# Side-chain replacements in a minibinder against gamma-glutamylcyclotransferase

The target was gamma-glutamylcyclotransferase from a Gammaproteobacteria bacterium.

Target sequence: MVSFYFAYGSNMNPARVSERGMQFDAVQGGRLEGFRLVFDKASKAHPDIGHANLTYDPAAAAEGVVYRLTSASEITRMDPYENAPVNYSREVVTVAGVHCWTYFANPAVRFAGLKPSRSYLNHLLAGREYLTPEYYRMLCAVECVEGR

Starting binder: MSEQKKFAIKLYKAFGIEADEEMINILERILSLDEKFFKEVKEAFELVKKNPKLFEKVKKKIKKEAEERIDEGEIVGILPGSLKRLVELAKANQ

Backbone model:
Amino acid sequence: MVSFYFAYGSNMNPARVSERGMQFDAVQGGRLEGFRLVFDKASKAHPDIGHANLTYDPAAAAEGVVYRLTSASEITRMDPYENAPVNYSREVVTVAGVHCWTYFANPAVRFAGLKPSRSYLNHLLAGREYLTPEYYRMLCAVECVEGR
Amino acid sequence: MSEQKKFAIKLYKAFGIEADEEMINILERILSLDEKFFKEVKEAFELVKKNPKLFEKVKKKIKKEAEERIDEGEIVGILPGSLKRLVELAKANQ
């Protein structure tokens, strides 16, 4: 039995997902309407660095990668890396015509004014082949924390 | 303390990786998700330890990978990919 996972942050990099031990057998691009990519989840190790999250915005959409997972429970392998349910909560959204697991940052770890590190943003850029050219150009223009 | 947590502590110590309580707990969660994988990694680790040259090669590689991840802000330094490669290396040297 299969399930789906929509990644809009650093897990847009399939090599990263494989290193974390989550098994998938298909990868495609996807678009989630009504949400905008932000970097407002504070990094524990580097509190001036923001990790990816989605905020409600009826005029926006977020692009990302949809993984077809090899079992119904496979998504639980990602929960430790998201420190769910403390840092992120796992929710269901509809992307590419299927119901997908995804992660939203909890209010307690969200802060304004944060920026990603270059190395973190590079994981999103690794998903380039799954993004529209316009969205990819927007990601390339994201400002990173200086010196990181 | 769970067997997975005891093993997570052992791995961080053996590979010379500084780990806080959160990192240890997260590796415990990862190892607890798959009992077969956990047992496989334990067996591989013990086999690798019996060969000092092999152990030093493994230690150097896993420590480097983990420290790079921690420097980049990962909340756990040792990943299943690293442990899978440890298992593969142990099998190749039986």

Every structure and every effect on binding reported here was computed, not measured.

## Round 1: D71E, E74D, L79T

In the starting binder, Asp71 in helix 4 made a backbone hydrogen bond to target His46. In the following loop, binder Glu74 formed salt bridges with target Arg16 and Arg20, while Leu79 lay against target Glu19 and Tyr81. The bottom line on D71E, E74D and L79T was improved predicted binding, and all three were kept.

Glu71 and Asp74 preserved the old contacts. Thr79 left target Tyr81 but hydrogen-bonded to target Glu19, as did the backbone of binder Ser82. Better polar pairing around that carboxylate may have helped, although no replacement was isolated.

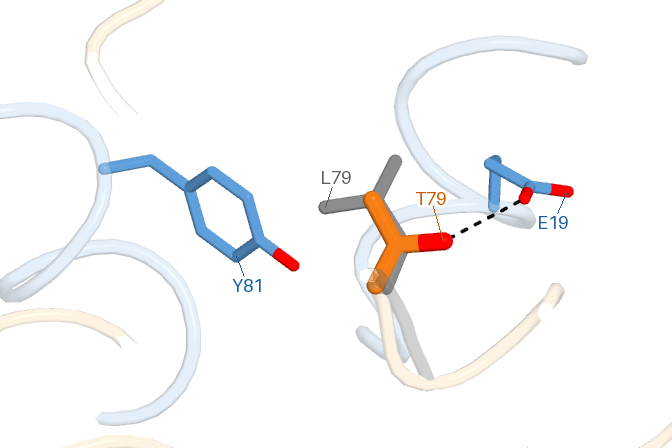
L79T beside target Glu19 and Tyr81, with the old side chain gray, the new one orange and target residues blue. These views use one predicted model apiece and draw its polar contacts as dashes; some don't hold up in repeat predictions, and the text doesn't count them.

## Round 2: R85K

Binder Arg85, in helix 5, formed a salt bridge with target Glu19. Relative to the best design so far, R85K was predicted to bind worse and was dropped.

Lys85 kept the charge but found no steady partner. Arginine's longer reach and broad guanidinium group likely mattered for meeting the carboxylate.

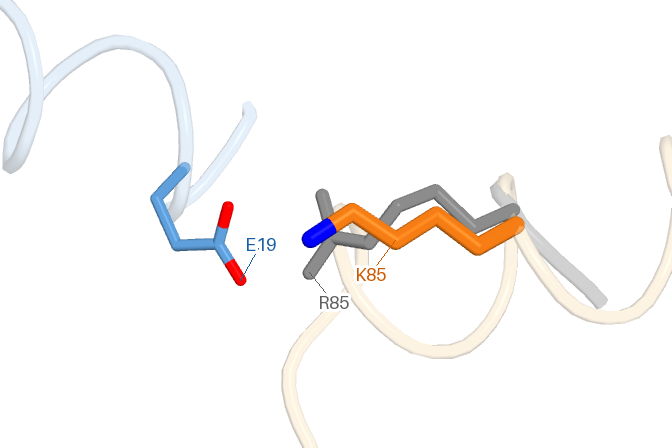
R85K with target Glu19.

## Round 3: P80E

Binder Pro80, in helix 5, rested against target Arg20 and Gly21. Carrying P80E, the binder was improved in predicted binding and became the best design so far.

Glu80 still touched target Gly21, and added a salt bridge to target Arg77 and a backbone hydrogen bond to target Tyr81. Unlike proline, glutamate offers both a charge and a backbone NH. These gains apparently outweighed losses elsewhere, including binder Asp34's bridge to the same arginine.

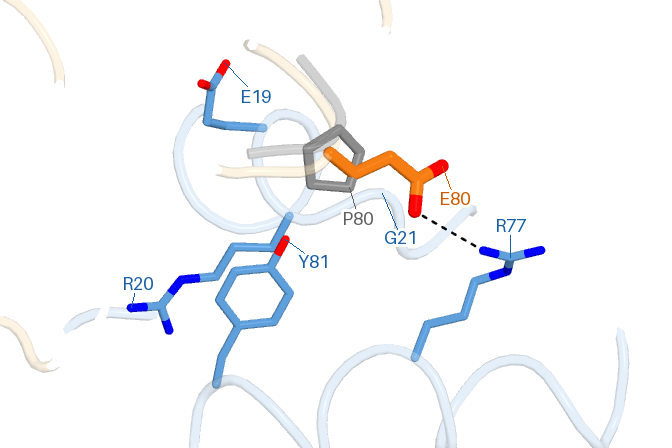
P80E among target Arg20, Gly21, Arg77 and Tyr81.

## Round 4: R29Q

From helix 2, binder Arg29 lay on target Pro80 and hydrogen-bonded to target Asn83 and the backbone of Ala84. Following R29Q, the binder was predicted to bind far more weakly, so arginine stayed.

Gln29 retained the packing but neither hydrogen bond. The shorter, neutral side chain probably could not reach those acceptors in the target loop.

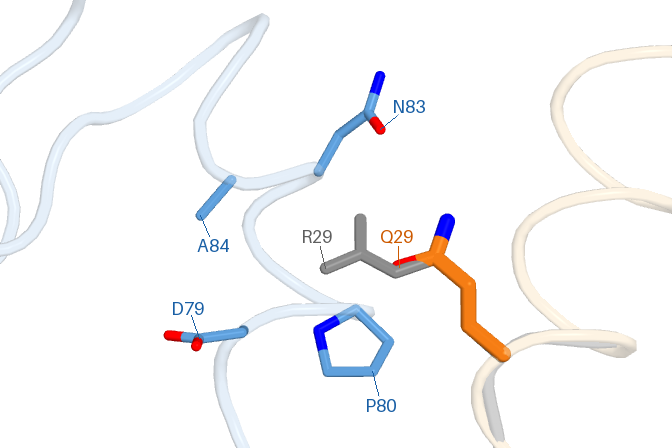
R29Q near target Pro80, Asn83 and Ala84.

## Round 5: R29M, R69A, T79D

Binder Arg29 engaged target Pro80, Asn83 and Ala84. Binder Arg69, in helix 4, formed a salt bridge with target Glu19, to which binder Thr79 hydrogen-bonded. R29M, R69A and T79D rendered the modelled binder far less potent at binding and were discarded.

The variant could not be reliably placed on the target. Removing two arginines and putting an acid beside target Glu19 were all plausible costs, but their shares could not be separated.

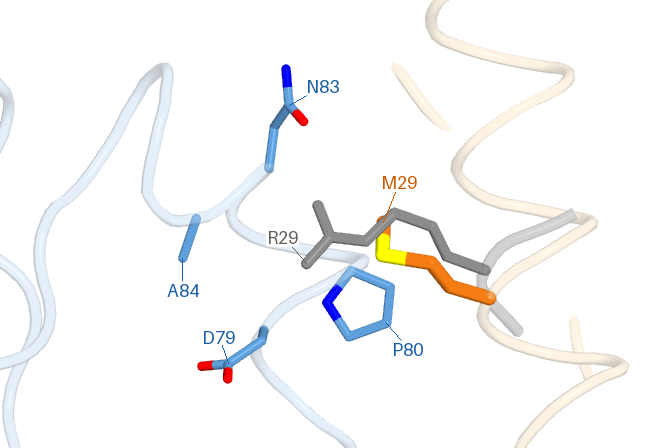
R29M with target Asp79, Pro80, Asn83 and Ala84.

## Round 6: D74E, T79I, E80F

Binder Asp74 paired with target Arg16 and Arg20, Thr79 touched target Glu19 and Tyr81, and Glu80 bridged to target Arg77. The bottom line on D74E, T79I and E80F was much poorer predicted binding, and none was kept.

No dependable binding geometry emerged. Glutamate had already served at position 74 in the starting binder, so suspicion fell more on the two hydrophobic replacements, though neither was tested alone.

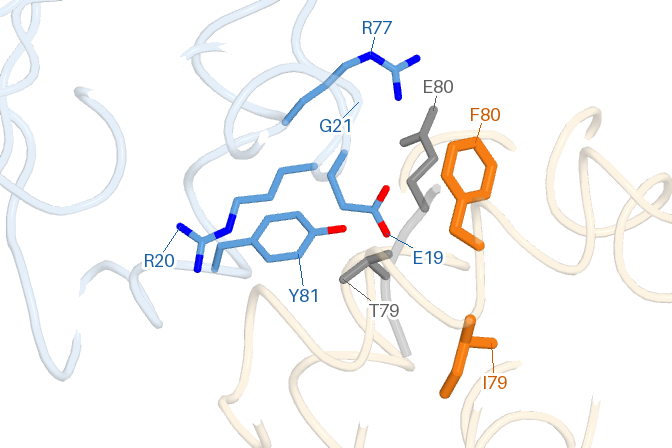
E80F and T79I laid onto the earlier design's pose, near target Glu19, Arg77 and Tyr81.

## Round 7: E72L

Binder Glu72, in helix 4, made a salt bridge with target Arg16 and a hydrogen bond to target His123. Relative to the best design so far, E72L was predicted to bind far worse and was set aside.

The binder's placement became uncertain. Leucine's side chain can make neither interaction, which suggested a need for a polar group here.

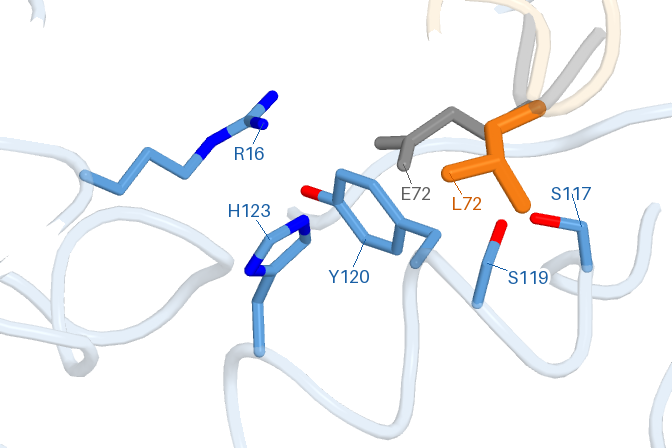
E72L overlaid on the earlier pose, with target Arg16, Ser119 and His123.

## Round 8: L11F

Binder Leu11, in helix 1, had no lasting contact with the target. Carrying L11F, the binder was improved in computed binding, and this variant became the best design so far.

Phe11 made no steady target contact either. Elsewhere, binder Asp20 and Glu22 gained salt bridges to target Lys44, while Arg29 lost its bond to target Asn83 and Glu72 its bridge to target Arg16. The larger ring may have adjusted the binder's own packing, but the contacts offered no direct explanation.

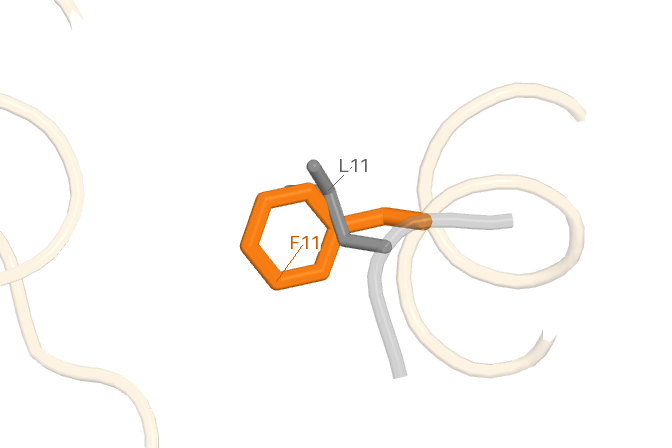
L11F, with no target residue close enough to be drawn.

## Round 9: E72L

With Phe11 in place, binder Glu72 simply rested against target Ser119. Following E72L, this binder was expected to bind far more weakly, and glutamate was retained.

Again there was no trustworthy model of the complex. The modest serine contact did not account for so large a loss; the acid may have contributed longer-range attraction to the target's basic residues.

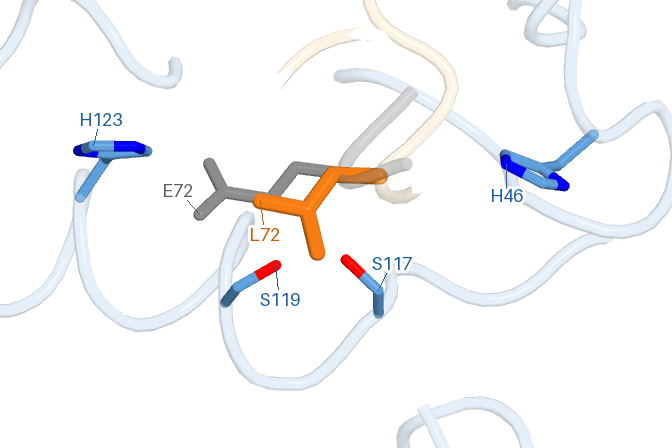
E72L superimposed on the earlier pose, beside target His46, Ser119 and His123.

## Round 10: R29Q

Binder Arg29 now touched target Pro80 and hydrogen-bonded only to the backbone of target Ala84. R29Q rendered the binder far less potent in predicted binding and was again rejected.

Gln29 kept just the proline contact. Because the bond to target Asn83 was already absent, the bond to Ala84 looked like the more important one.

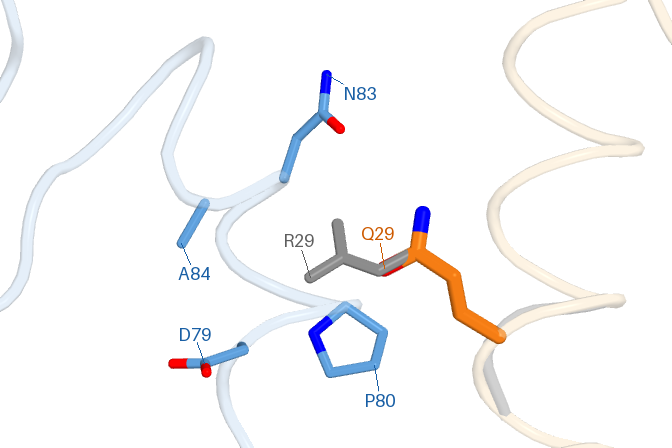
R29Q facing target Pro80, Asn83 and Ala84.

## Round 11: E72G

This replacement removed the side chain of binder Glu72, which lay against target Ser119. The bottom line on E72G was much poorer computed binding, so it was not adopted.

The complex had no reliable arrangement. Besides lacking a polar side chain, glycine may have loosened the end of helix 4.

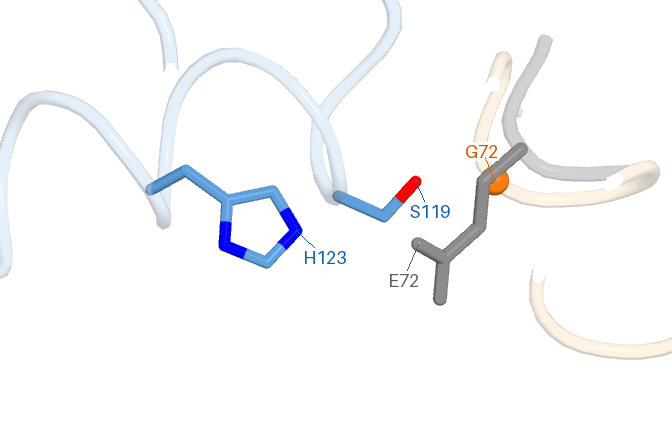
E72G placed on the earlier pose, with target Ser119 and His123.

## Round 12: R29K, V76F, E80Q

Binder Arg29 held the backbone of target Ala84, loop residue Val76 touched target Tyr81, and Glu80 paired with target Arg77. Relative to the best design so far, the variant with R29K, V76F and E80Q was expected to bind worse and was dropped.

Lys29 bonded to target Asn83 instead of Ala84, and Phe76 added contact with target Arg20. Gln80 kept the backbone bond to target Tyr81 but lost the salt bridge, and both bridges to target Lys44 disappeared. The extra packing apparently did not repay the lost polar interactions.

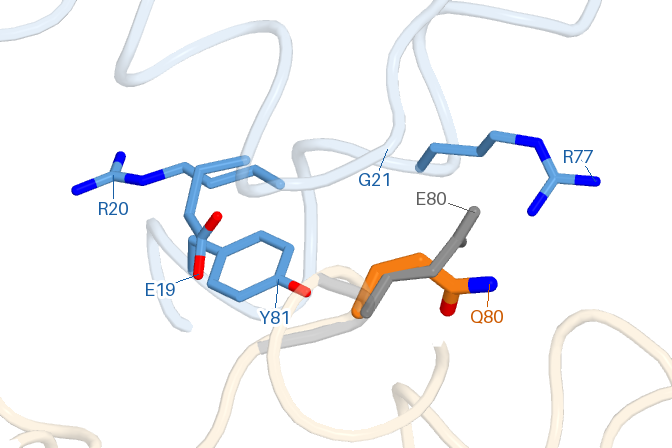
E80Q among target Arg20, Gly21, Arg77 and Tyr81.

## Round 13: R29V, L33Q, E72Q

In binder helix 2, Arg29 met target Pro80 and Ala84, and Leu33 leaned on target Arg77; binder Glu72 touched target Ser119. Carrying R29V, L33Q and E72Q, the binder was impaired in predicted binding, and the best design so far stood.

Val29 lost the bond to target Ala84, Gln33 gained one to target Arg77, and Gln72 stayed on target Ser119. Backbone bonds from binder Ile70 and Gly73 to target His46 and Ser43 also vanished. The missing hydrogen bonds probably contributed, but no single replacement could be blamed.

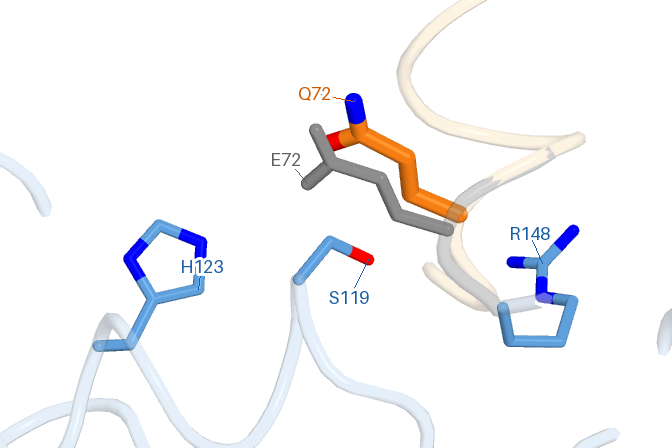
E72Q near target Ser119, His123 and Arg148.

## Round 14: E22Q, R69E, E80W

Binder Glu22 (helix 2), Arg69 and Glu80 formed salt bridges with target Lys44, Glu19 and Arg77, respectively. Following E22Q, R69E and E80W, the binder was predicted to bind more weakly and was not carried forward.

All three bridges were lost and the binder shifted. Gln22 had no steady partner, Glu69 only grazed the target, and Trp80 retained contact with target Gly21 and Tyr81. Poorer charge matching, including possible repulsion between binder Glu69 and target Glu19, was the likely cause.

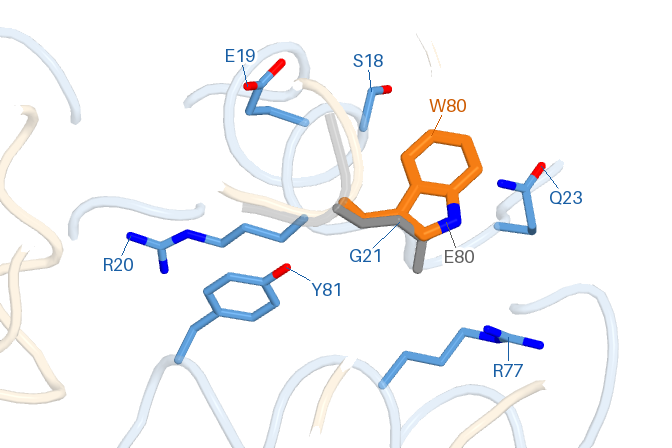
E80W with target Gly21, Gln23, Arg77 and Tyr81.

## Round 15: E72Y

An aromatic ring replaced binder Glu72, which had contacted target Ser119. E72Y rendered the binder far less potent in computed binding and was discarded.

No convincing placement was found. Tyrosine's hydroxyl apparently could not stand in for the carboxylate, perhaps because it sits on a bulky, rigid ring.

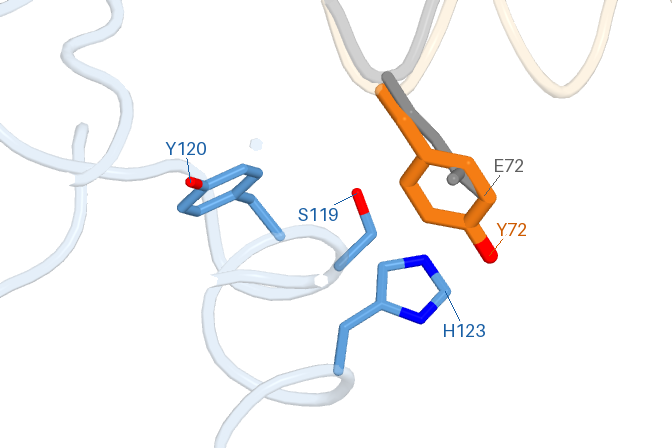
E72Y laid onto the earlier pose, near target Ser119, Tyr120 and His123.

## Round 16: R29M, I70E, T79S

Binder Arg29 contacted target Pro80 and Ala84, Ile70 in helix 4 made a backbone bond to target His46, and Thr79 met target Glu19 and Tyr81. The bottom line on R29M, I70E and T79S was much poorer predicted binding, and the set was rejected.

The binder sat differently, with Met29 against target Val92, His99, Cys100 and Trp101. Glu70 had no stable contact, and Ser79 merely brushed target Glu91. This probably reflected loss of the original anchors more than a useful second site.

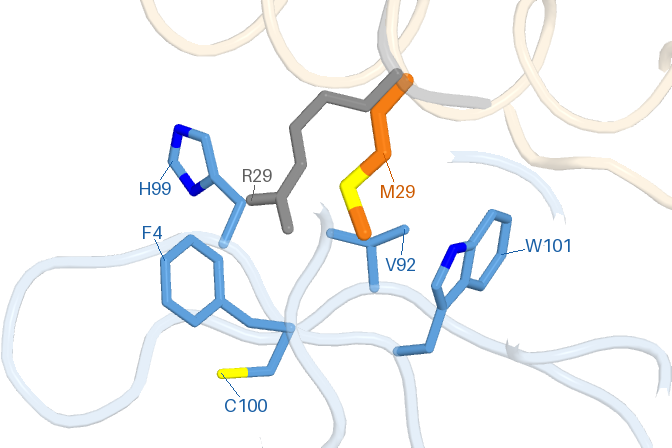
R29M with the old binder laid onto the new pose, beside target Val92, His99, Cys100 and Trp101.

## Round 17: D74T

Binder Asp74 bridged target Arg16 and Arg20. Relative to the best design so far, D74T was predicted to bind far worse, so aspartate remained.

Thr74 made only glancing contact with target Arg16 and His51, and binder Glu71 lost a salt bridge to target Arg148. A neutral hydroxyl was probably a poor substitute for a carboxylate shared by two arginines.

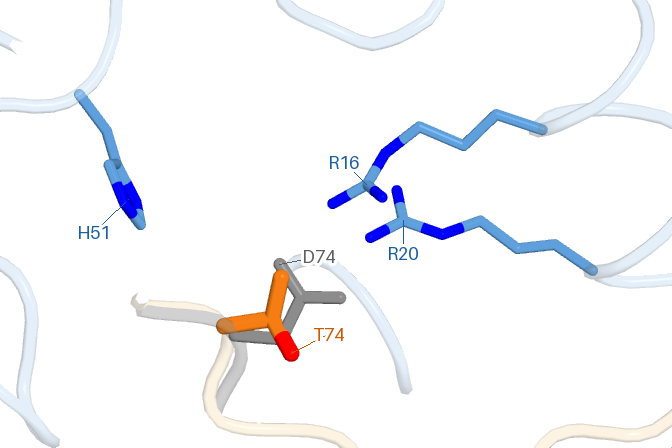
D74T with target Arg16, Arg20 and His51.

## Round 18: E72A

Binder Glu72, against target Ser119, was trimmed to alanine. Carrying E72A, the binder was greatly impaired in predicted binding, and the replacement was dropped.

Its position on the target was unresolved. Since alanine is small and favors helices, neither bulk nor helix weakening alone explained the losses here. A long, flexible polar side chain seemed necessary.

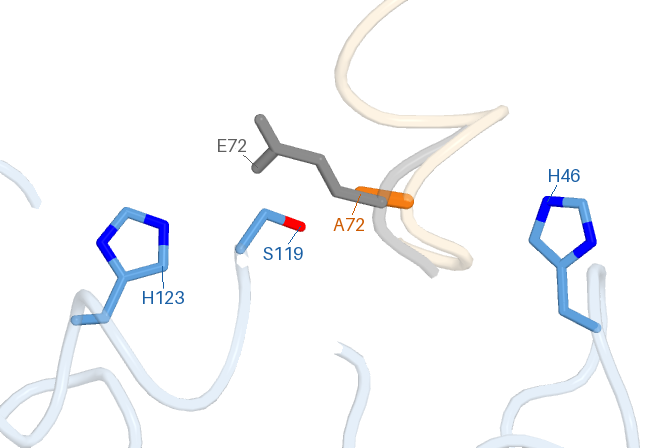
E72A overlaid on the earlier pose, with target His46, Ser119 and His123.

## The final design

The best design overall came from round 8 and carried L11F, D71E, E74D, L79T and P80E. It was predicted to bind far better than the starting binder, with a confidently modelled interface.

Final binder: MSEQKKFAIKFYKAFGIEADEEMINILERILSLDEKFFKEVKEAFELVKKNPKLFEKVKKKIKKEAEERIEEGDIVGITEGSLKRLVELAKANQ

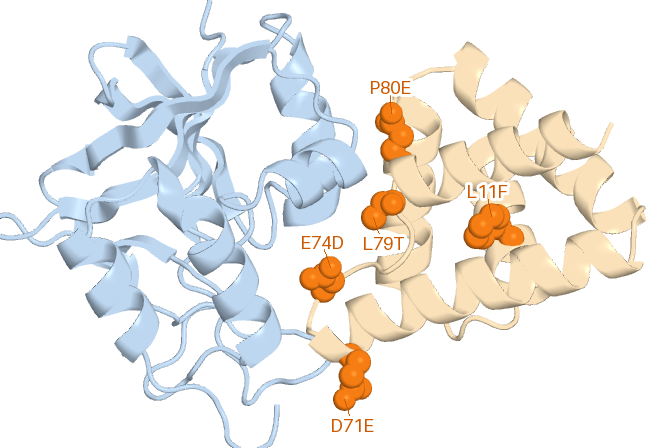
The whole final complex, with the target pale blue, the binder pale orange and side chains that differ from the start as orange spheres.

## What this target wants from a binder

The predictions favored acids facing the target's basic residues: binder Asp74 for target Arg16 and Arg20, and binder Glu80 for target Arg77. Binder Asp20 and Glu22 also paired with target Lys44, and Glu71 with target Arg148, though none was tested alone. Target Glu19 was best served by binder Arg85, with Arg69 and Thr79 supported only by combined replacements.

On binder helix 2, they favored arginine at 29, able both to lie on target Pro80 and to reach the backbone of target Ala84. Binder Ile26, Ile30 and Val76 supplied hydrophobic cover for the target's Pro80 and Tyr81 patch. Binder position 72 preferred glutamate despite its sparse contacts; among its replacements, only glutamine left a defined complex. Phenylalanine at 11 appeared to help indirectly.

The predictions disfavored shortening binder Arg29 or Arg85, neutralizing Asp74, and putting small, hydrophobic or aromatic residues at 72. Combinations that traded salt bridges for bulk also fared worse.